Biochemist: Which surface of the bacterial bleomycin resistance protein does this 69-residue minibinder cover?

The target is: MTIGAAIPILRIFDEAVARKFYVDYLGFTVQWEHRFEPQLPLYMRVERDQCTLDLSQHHGDGTPGTVLWIPVTDVLALHEQVHSRRDLFPLRPGIDPDGPGGPTMDVPDPFGNSLRFAQNVS

The starting binder is: SRPRRILRAIYRAALYLYRRSNPYMRVIFESFMDQLRQILREGPDEEDVRYGREYFEVNAREYLRERRR

Structural biologist: Mostly loops. The binder's second and third helices lie across the target's nonpolar Phe13, Pro64, Phe89, Pro90, Leu91 and Pro110, and also meet its charged Arg11, Asp14 and Arg86. Every structure and binding effect we discuss is computed, not measured.

Biochemist: Let's compare each mutant with the best binder so far, the incumbent. Do lysine in place of Arg26 and arginine in place of Glu30 disrupt association with the target?

Structural biologist: No, predicted association is essentially unaffected. Neither second-helix position keeps steady contact with the target, before or after. The starting binder remains the incumbent.

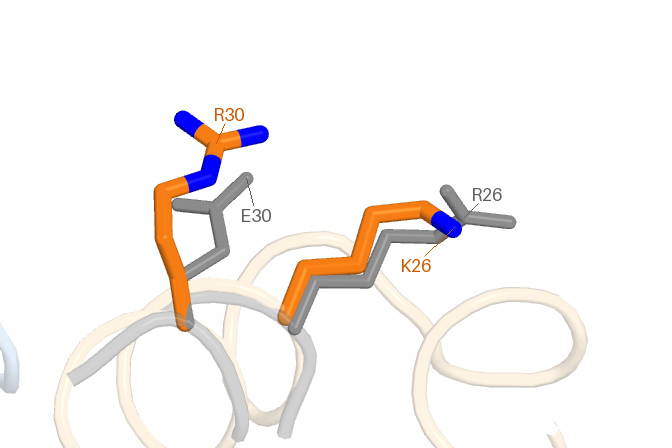
Lysine in place of Arg26 and arginine in place of Glu30, with old side chains gray and new ones orange; target residues, blue elsewhere, are too distant to appear. Each close-up shows one of several predicted models, with close polar atoms joined by dashes; the description keeps to bonds found in a majority of the models.

Biochemist: Would you expect leucine in place of Val58 and isoleucine in place of Asn59 to help the binder engage?

Structural biologist: Yes, they should help greatly. On the third helix, Leu58 keeps valine's contacts with target Phe13 and Asp14 and also reaches Val17. Ile59 rests against target Phe13, which asparagine only grazes. Fuller nonpolar coverage probably explains the gain, though I can't divide the credit. Both substitutions carry forward.

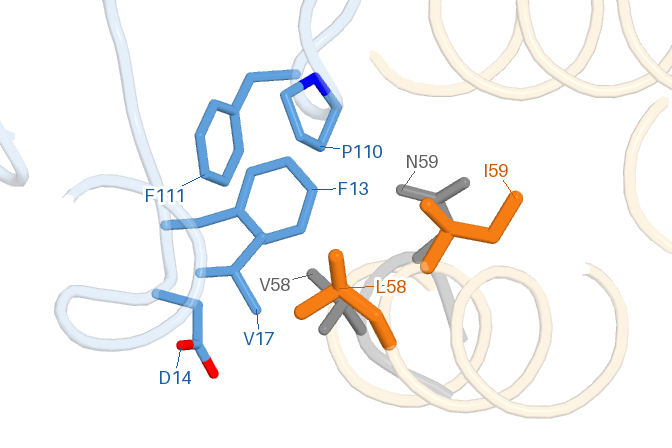
Leucine in place of Val58 and isoleucine in place of Asn59, with target Phe13, Asp14 and Val17.

Biochemist: Any binding benefit from tyrosine in place of Glu62?

Structural biologist: None. It's a large predicted liability. Both side chains reach from the third helix to target Phe13, but the salt bridge to target Arg11 becomes a hydrogen bond. That suggests the negative charge matters, and Glu62 stays.

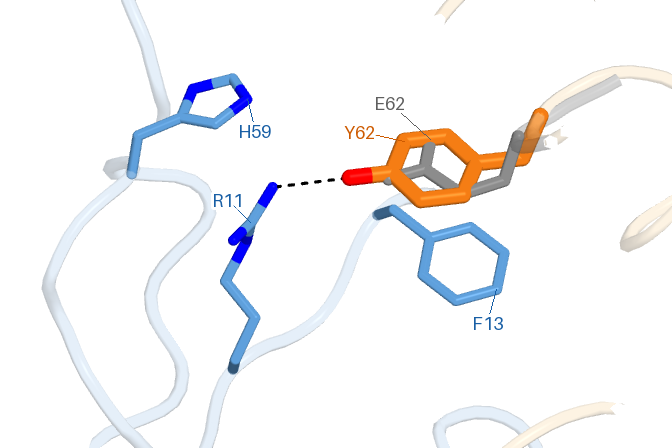
Tyrosine in place of Glu62, with target Arg11, Phe13 and His59.

Biochemist: Tell me whether methionine in place of Gln35 and isoleucine in place of Glu42 affect binding.

Structural biologist: They seem to: modelled binding weakens sharply. In the incumbent's second helix, Gln35 lies against target Pro108 and Glu42 forms a salt bridge with target Arg92. Isoleucine cannot supply that charge, but the mutant's placement is too uncertain to describe its contacts. Neither is kept.

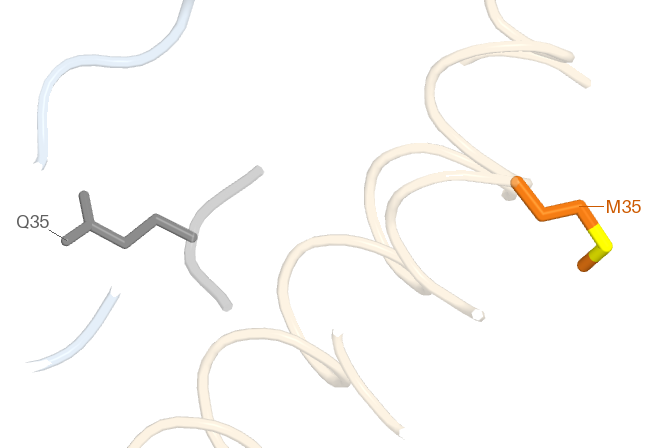
Methionine in place of Gln35, with the old binder overlaid on the new pose and no target residue near enough to draw.

Biochemist: Do tryptophan in place of Val27 and phenylalanine in place of Ile28 disrupt association?

Structural biologist: Yes, predicted association is severely disrupted. On the second helix, Val27 meets target Pro64 and Ile28 meets target Phe13. Two aromatics may be too bulky there, although the mutant can't be positioned reliably enough to tell. The incumbent stands.

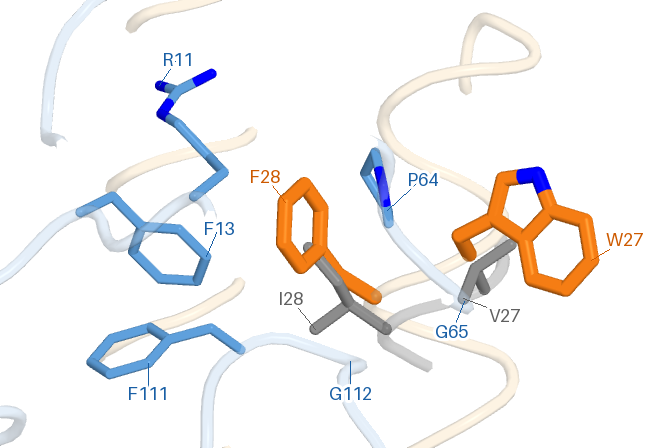
Tryptophan in place of Val27 and phenylalanine in place of Ile28, with target Phe13, Pro64 and Phe111.

Biochemist: Would you expect histidine in place of Arg69 to help?

Structural biologist: No, modelled engagement seems unaffected. The binder's last residue loses its contact with target His59, and binder Arg61 loses its salt bridge to target Asp14, so neither looks decisive here. Arg69 stays.

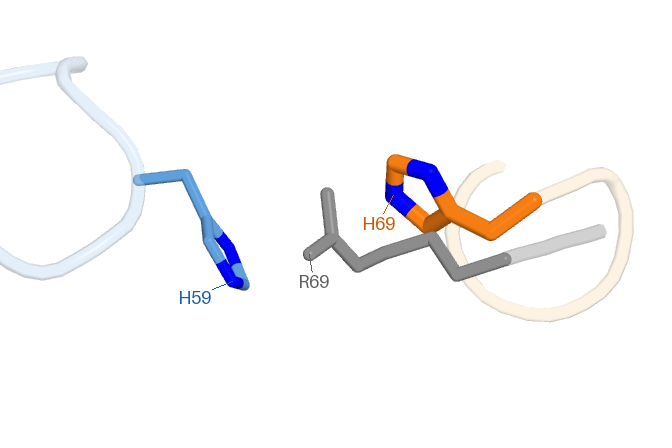
Histidine in place of Arg69, with target His59.

Biochemist: Any benefit from isoleucine in place of Tyr55?

Structural biologist: Yes, a predicted benefit. Tyrosine, on the third helix, touches target Pro110 and hydrogen-bonds to its backbone. Isoleucine gives up that bond but contacts both target Phe89 and Pro110. A compact nonpolar side chain apparently suits this spot, even though binder Gln38 and Glu42 lose polar links to target Arg92, and binder Ile59 leaves target Phe13. Ile55 joins the incumbent.

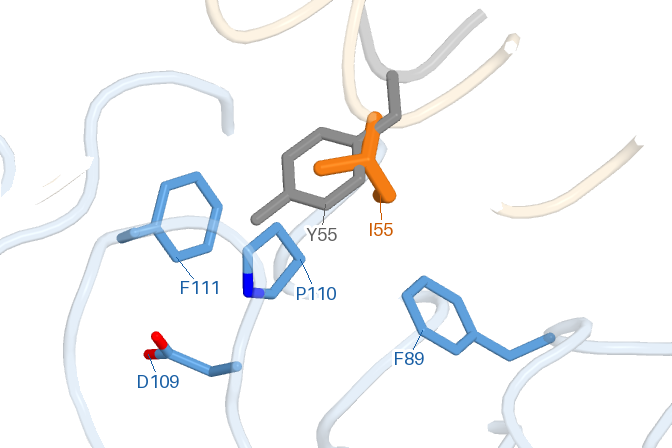
Isoleucine in place of Tyr55, with target Phe89, Pro110 and Phe111.

Biochemist: Tell me whether tyrosines in place of Asp45 and Arg50 affect binding.

Structural biologist: They seem to: predicted binding weakens. The binder's loop residue Asp45 forms a salt bridge with target Arg86. Its third-helix Arg50 hydrogen-bonds to the target backbone at Arg86 and Asp87 and leans on Pro90. The tyrosines preserve none of this, and new polar contacts elsewhere apparently don't compensate. Both are dropped.

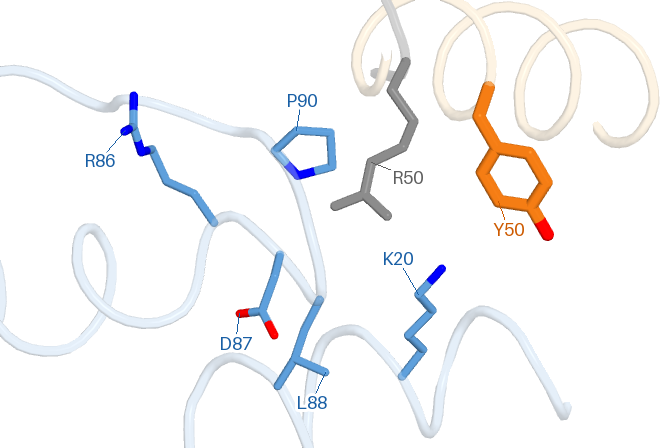
Tyrosine in place of Arg50, with target Arg86, Asp87 and Pro90.

Biochemist: Does tyrosine in place of Leu58 disrupt association?

Structural biologist: Yes, computed association is badly disrupted. Leucine touches target Phe13, Asp14, Val17 and Pro110, whereas tyrosine retains only Val17. Its long, flat side chain probably fits this site poorly. Leu58 stays.

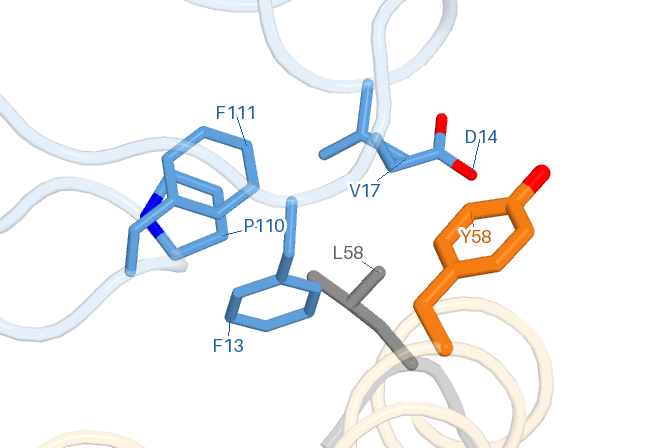
Tyrosine in place of Leu58, with target Phe13, Asp14, Val17 and Pro110.

Biochemist: Would you expect histidine in place of Ile28 and asparagine in place of Arg65 to help?

Structural biologist: No, they should hinder engagement considerably. His28 keeps isoleucine's contacts with target Phe13 and Pro64, adding packing and a backbone hydrogen bond at Phe111. Asn65, on the third helix, loses only a glancing contact with target Phe13, while binder Leu58 trades target Val17 for Phe111. These contacts don't explain so large a drop. Neither substitution is kept.

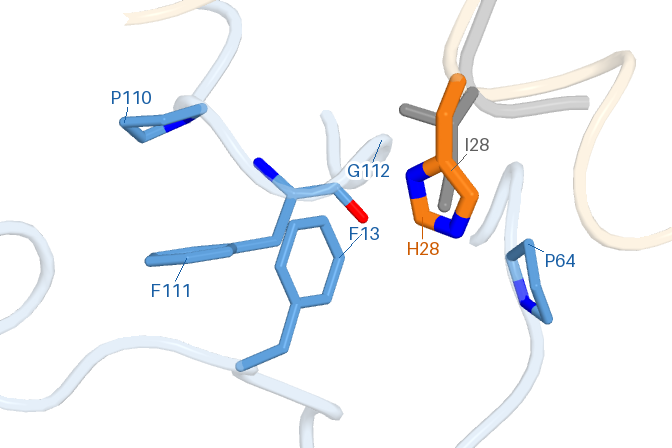
Histidine in place of Ile28, with target Phe13, Pro64 and Phe111.

Biochemist: Any binding benefit from tyrosine in place of Ile28?

Structural biologist: None. It's predicted to be a serious liability. Tyrosine adds target Phe111 and Gly112 to isoleucine's contacts, but binder Leu58 loses target Phe13. A ring here may unsettle neighboring packing, which would also fit the phenylalanine and histidine mutants. Ile28 stays.

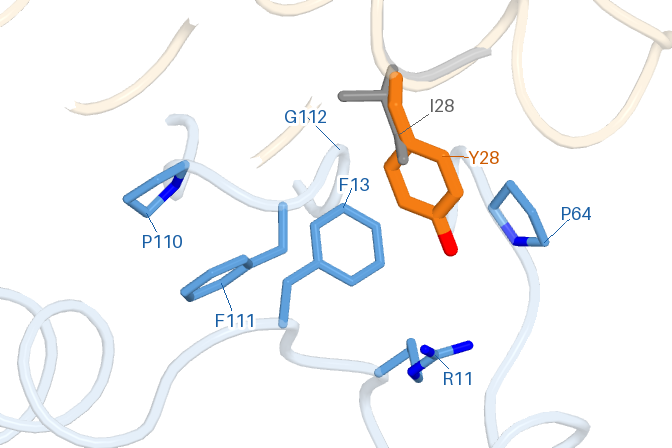
Tyrosine in place of Ile28, with target Phe13, Pro64, Phe111 and Gly112.

Biochemist: Tell me whether methionines in place of Tyr24 and Tyr51 affect binding.

Structural biologist: They seem to: predicted binding is much weaker. In a binder loop, Met24 still meets target Pro64 but lacks tyrosine's hydrogen bond to target Arg11. On the third helix, Met51 contacts target Phe89 and Pro90 instead of Pro90 and Leu91. Losing that bond or either ring could be responsible. Both tyrosines stay.

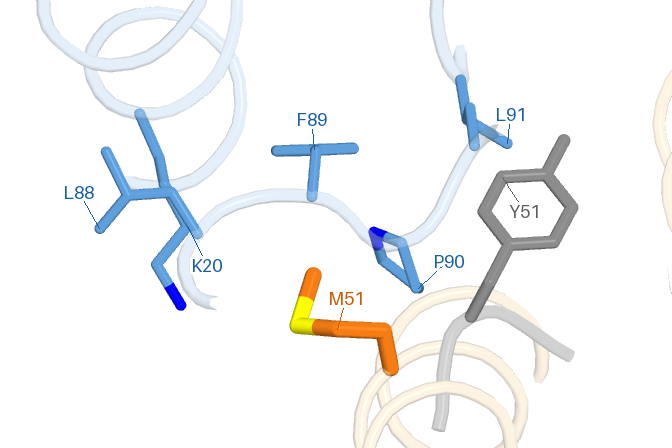
Methionine in place of Tyr51, with target Phe89, Pro90 and Leu91.

Biochemist: Does arginine in place of Gln38 disrupt association?

Structural biologist: No, predicted association is promoted. This second-helix glutamine has no lasting target contact in the incumbent. Arginine hydrogen-bonds to the backbone of target Arg92 and lies against Pro93, probably because its longer side chain can reach that loop. Arg38 carries forward.

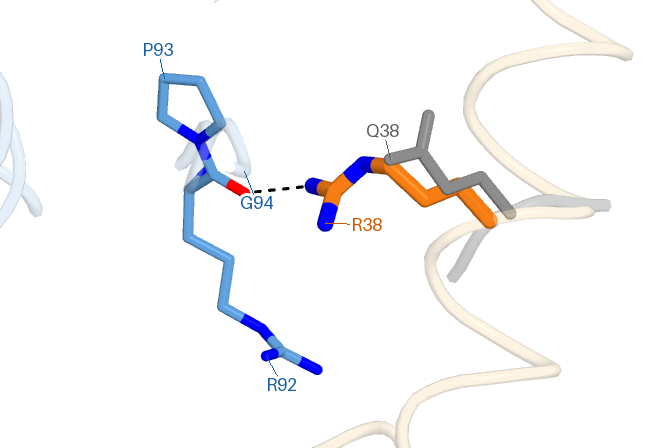
Arginine in place of Gln38, with target Arg92, Pro93 and Gly94.

Biochemist: Would you expect glutamate in place of Arg50 to help?

Structural biologist: No, it should hinder engagement. The hydrogen bonds to the target backbone at Arg86 and Asp87 vanish, along with the Pro90 contact. Arginine can donate to backbone carbonyls and glutamate cannot, which probably outweighs the salt bridges gained elsewhere. Arg50 stays.

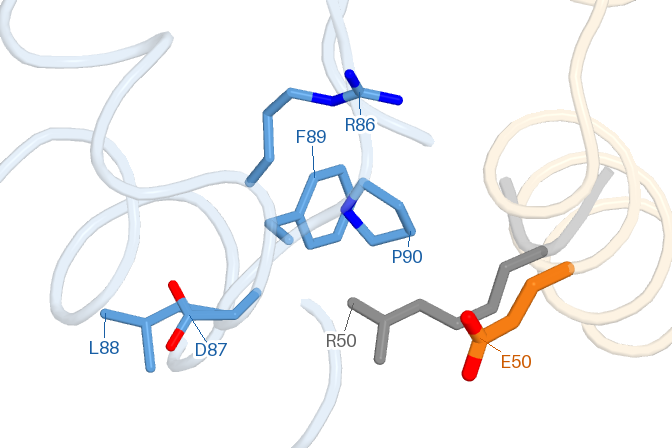
Glutamate in place of Arg50, with target Arg86, Asp87 and Pro90.

Biochemist: Any benefit from tyrosine in place of Asp45 on its own?

Structural biologist: None. It's a predicted liability. The salt bridge to target Arg86 gives way to a faint brush with target Arg92, and binder Arg38, Gly43 and Glu47 also lose contacts. The aspartate may anchor this whole stretch, and it stays.

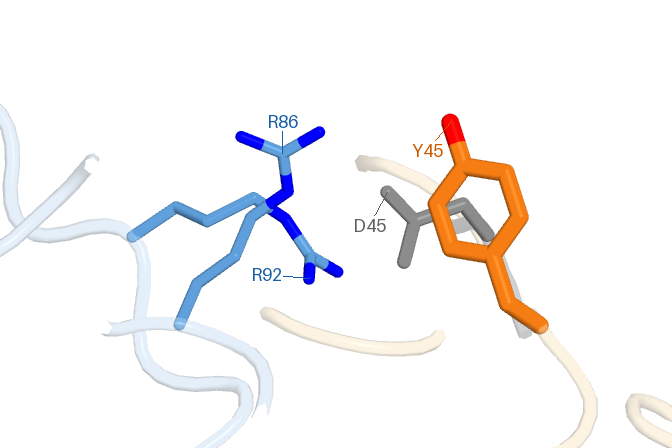
Tyrosine in place of Asp45, with target Arg86 and Arg92.

Biochemist: Tell me whether valine in place of Arg69 affects binding.

Structural biologist: It doesn't appear to in the prediction. Valine gives up arginine's hydrogen bond and packing with target His59. As with histidine, that terminal contact looks dispensable. The incumbent is unchanged.

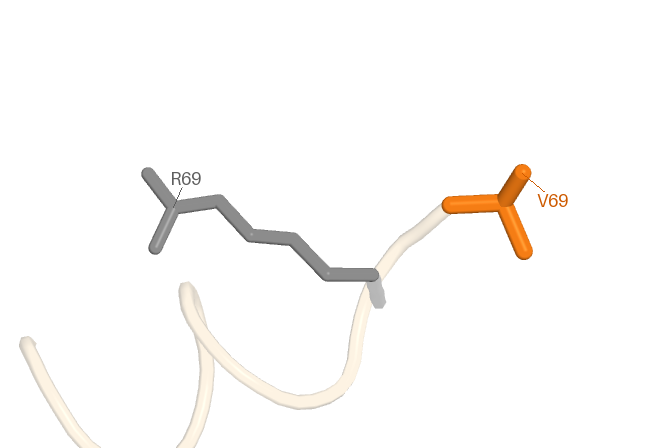
Valine in place of Arg69, with the old binder overlaid on the new pose and no target residue near enough to draw.

Biochemist: Do proline in place of Val27 and leucine in place of Glu47 disrupt association?

Structural biologist: No, modelled association is promoted. Pro27 keeps valine's contact with target Pro64 and adds Gly65; it sits near the start of its helix, where proline is often tolerated. Leu47, on the third helix, still lies against target Arg86 and also reaches Pro90. Either extension of the packing could explain the gain. Both carry forward.

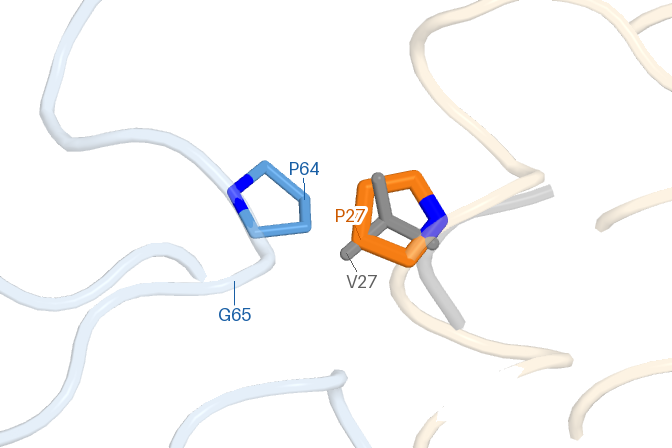
Proline in place of Val27, with target Pro64 and Gly65.

Biochemist: Would you expect alanine in place of Tyr24 and phenylalanine in place of Arg50 to help?

Structural biologist: No, they should hinder engagement severely. Tyr24 rests on target Arg11 and Pro64, while Arg50 touches target Pro90 and bonds to the Asp87 backbone. Alanine lacks the bulk and phenylalanine the donors, a plausible cause, but the mutant has no trustworthy placement to inspect. The incumbent holds.

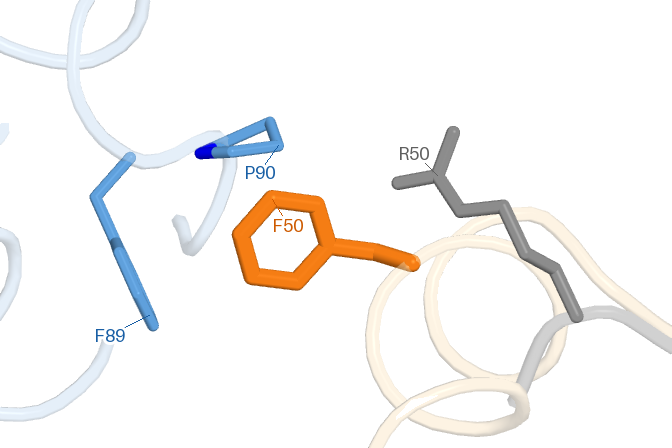
Phenylalanine in place of Arg50, with target Phe89 and Pro90 and the old binder overlaid on the new pose.

Biochemist: Any binding benefit from tyrosine in place of Arg38 and tryptophan in place of Leu58?

Structural biologist: None. Together they're a major predicted liability. Tyr38 only skims the target loop that arginine bonds to, and binder Glu42 loses its salt bridge to target Arg92. Trp58 keeps target Phe13 and Val17 but trades Asp14 for Pro110 and Phe111. Lost polar contacts, excess bulk or both may be at fault. Neither is kept.

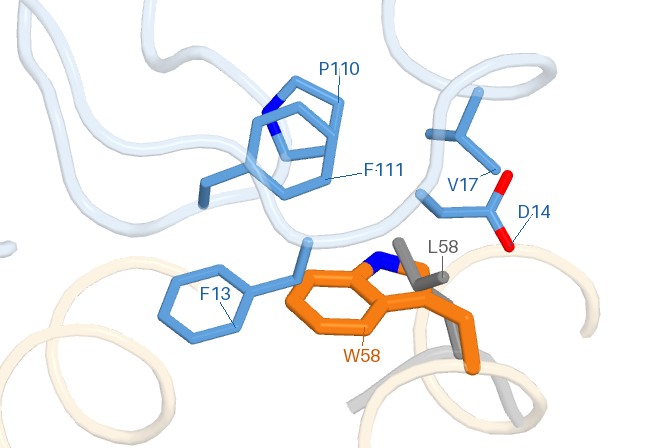
Tryptophan in place of Leu58, with target Phe13, Val17, Pro110 and Phe111.

Biochemist: Which design comes out best overall?

Structural biologist: The incumbent carrying Pro27, Arg38, Leu47, Ile55, Leu58 and Ile59. It is predicted to bind far better than the starting binder, with a confidently modelled interface.

Its sequence is: SRPRRILRAIYRAALYLYRRSNPYMRPIFESFMDQLRRILREGPDELDVRYGREIFELIAREYLRERRR

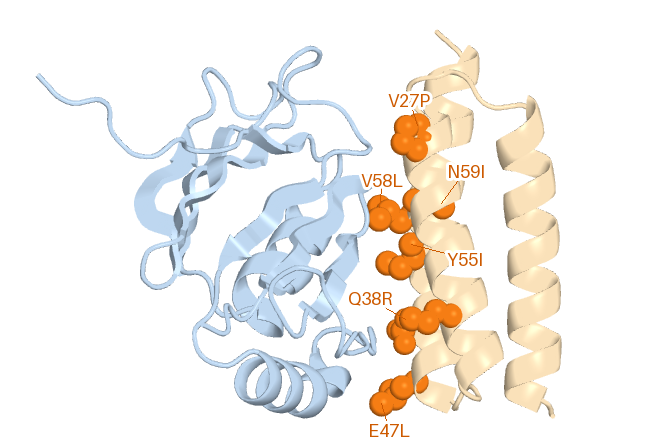
The whole final complex, with the target pale blue, the binder pale orange and side chains that differ from the start as orange spheres.

Biochemist: So what does this target want from a binder?

Structural biologist: The predictions favor medium-sized aliphatic side chains on its nonpolar patches: binder Ile28 and Leu58 around target Phe13, and binder Ile55 against target Phe89 and Pro110. The binder's Leu58 and Ile59 are favored as a pair, as are Pro27 and Leu47. Its Tyr24 and Tyr51 look worth keeping against target Pro64 and Pro90 respectively, though neither is changed alone.

Along the target loop around Arg92 and the nearby Arg86, they favor an acid at binder position 45 to pair with Arg86, and arginines at binder positions 38 and 50 to reach the target backbone. Binder positions 26, 30 and 69 seem tolerant of the substitutions tried.

They disfavor aromatic rings at binder positions 28 and 58, even when a ring adds contacts, and the loss of binder Asp45, Arg50 or Glu62, although Glu62's salt bridge is absent from the final model. They also argue against making binder Gln35 and Glu42 nonpolar together.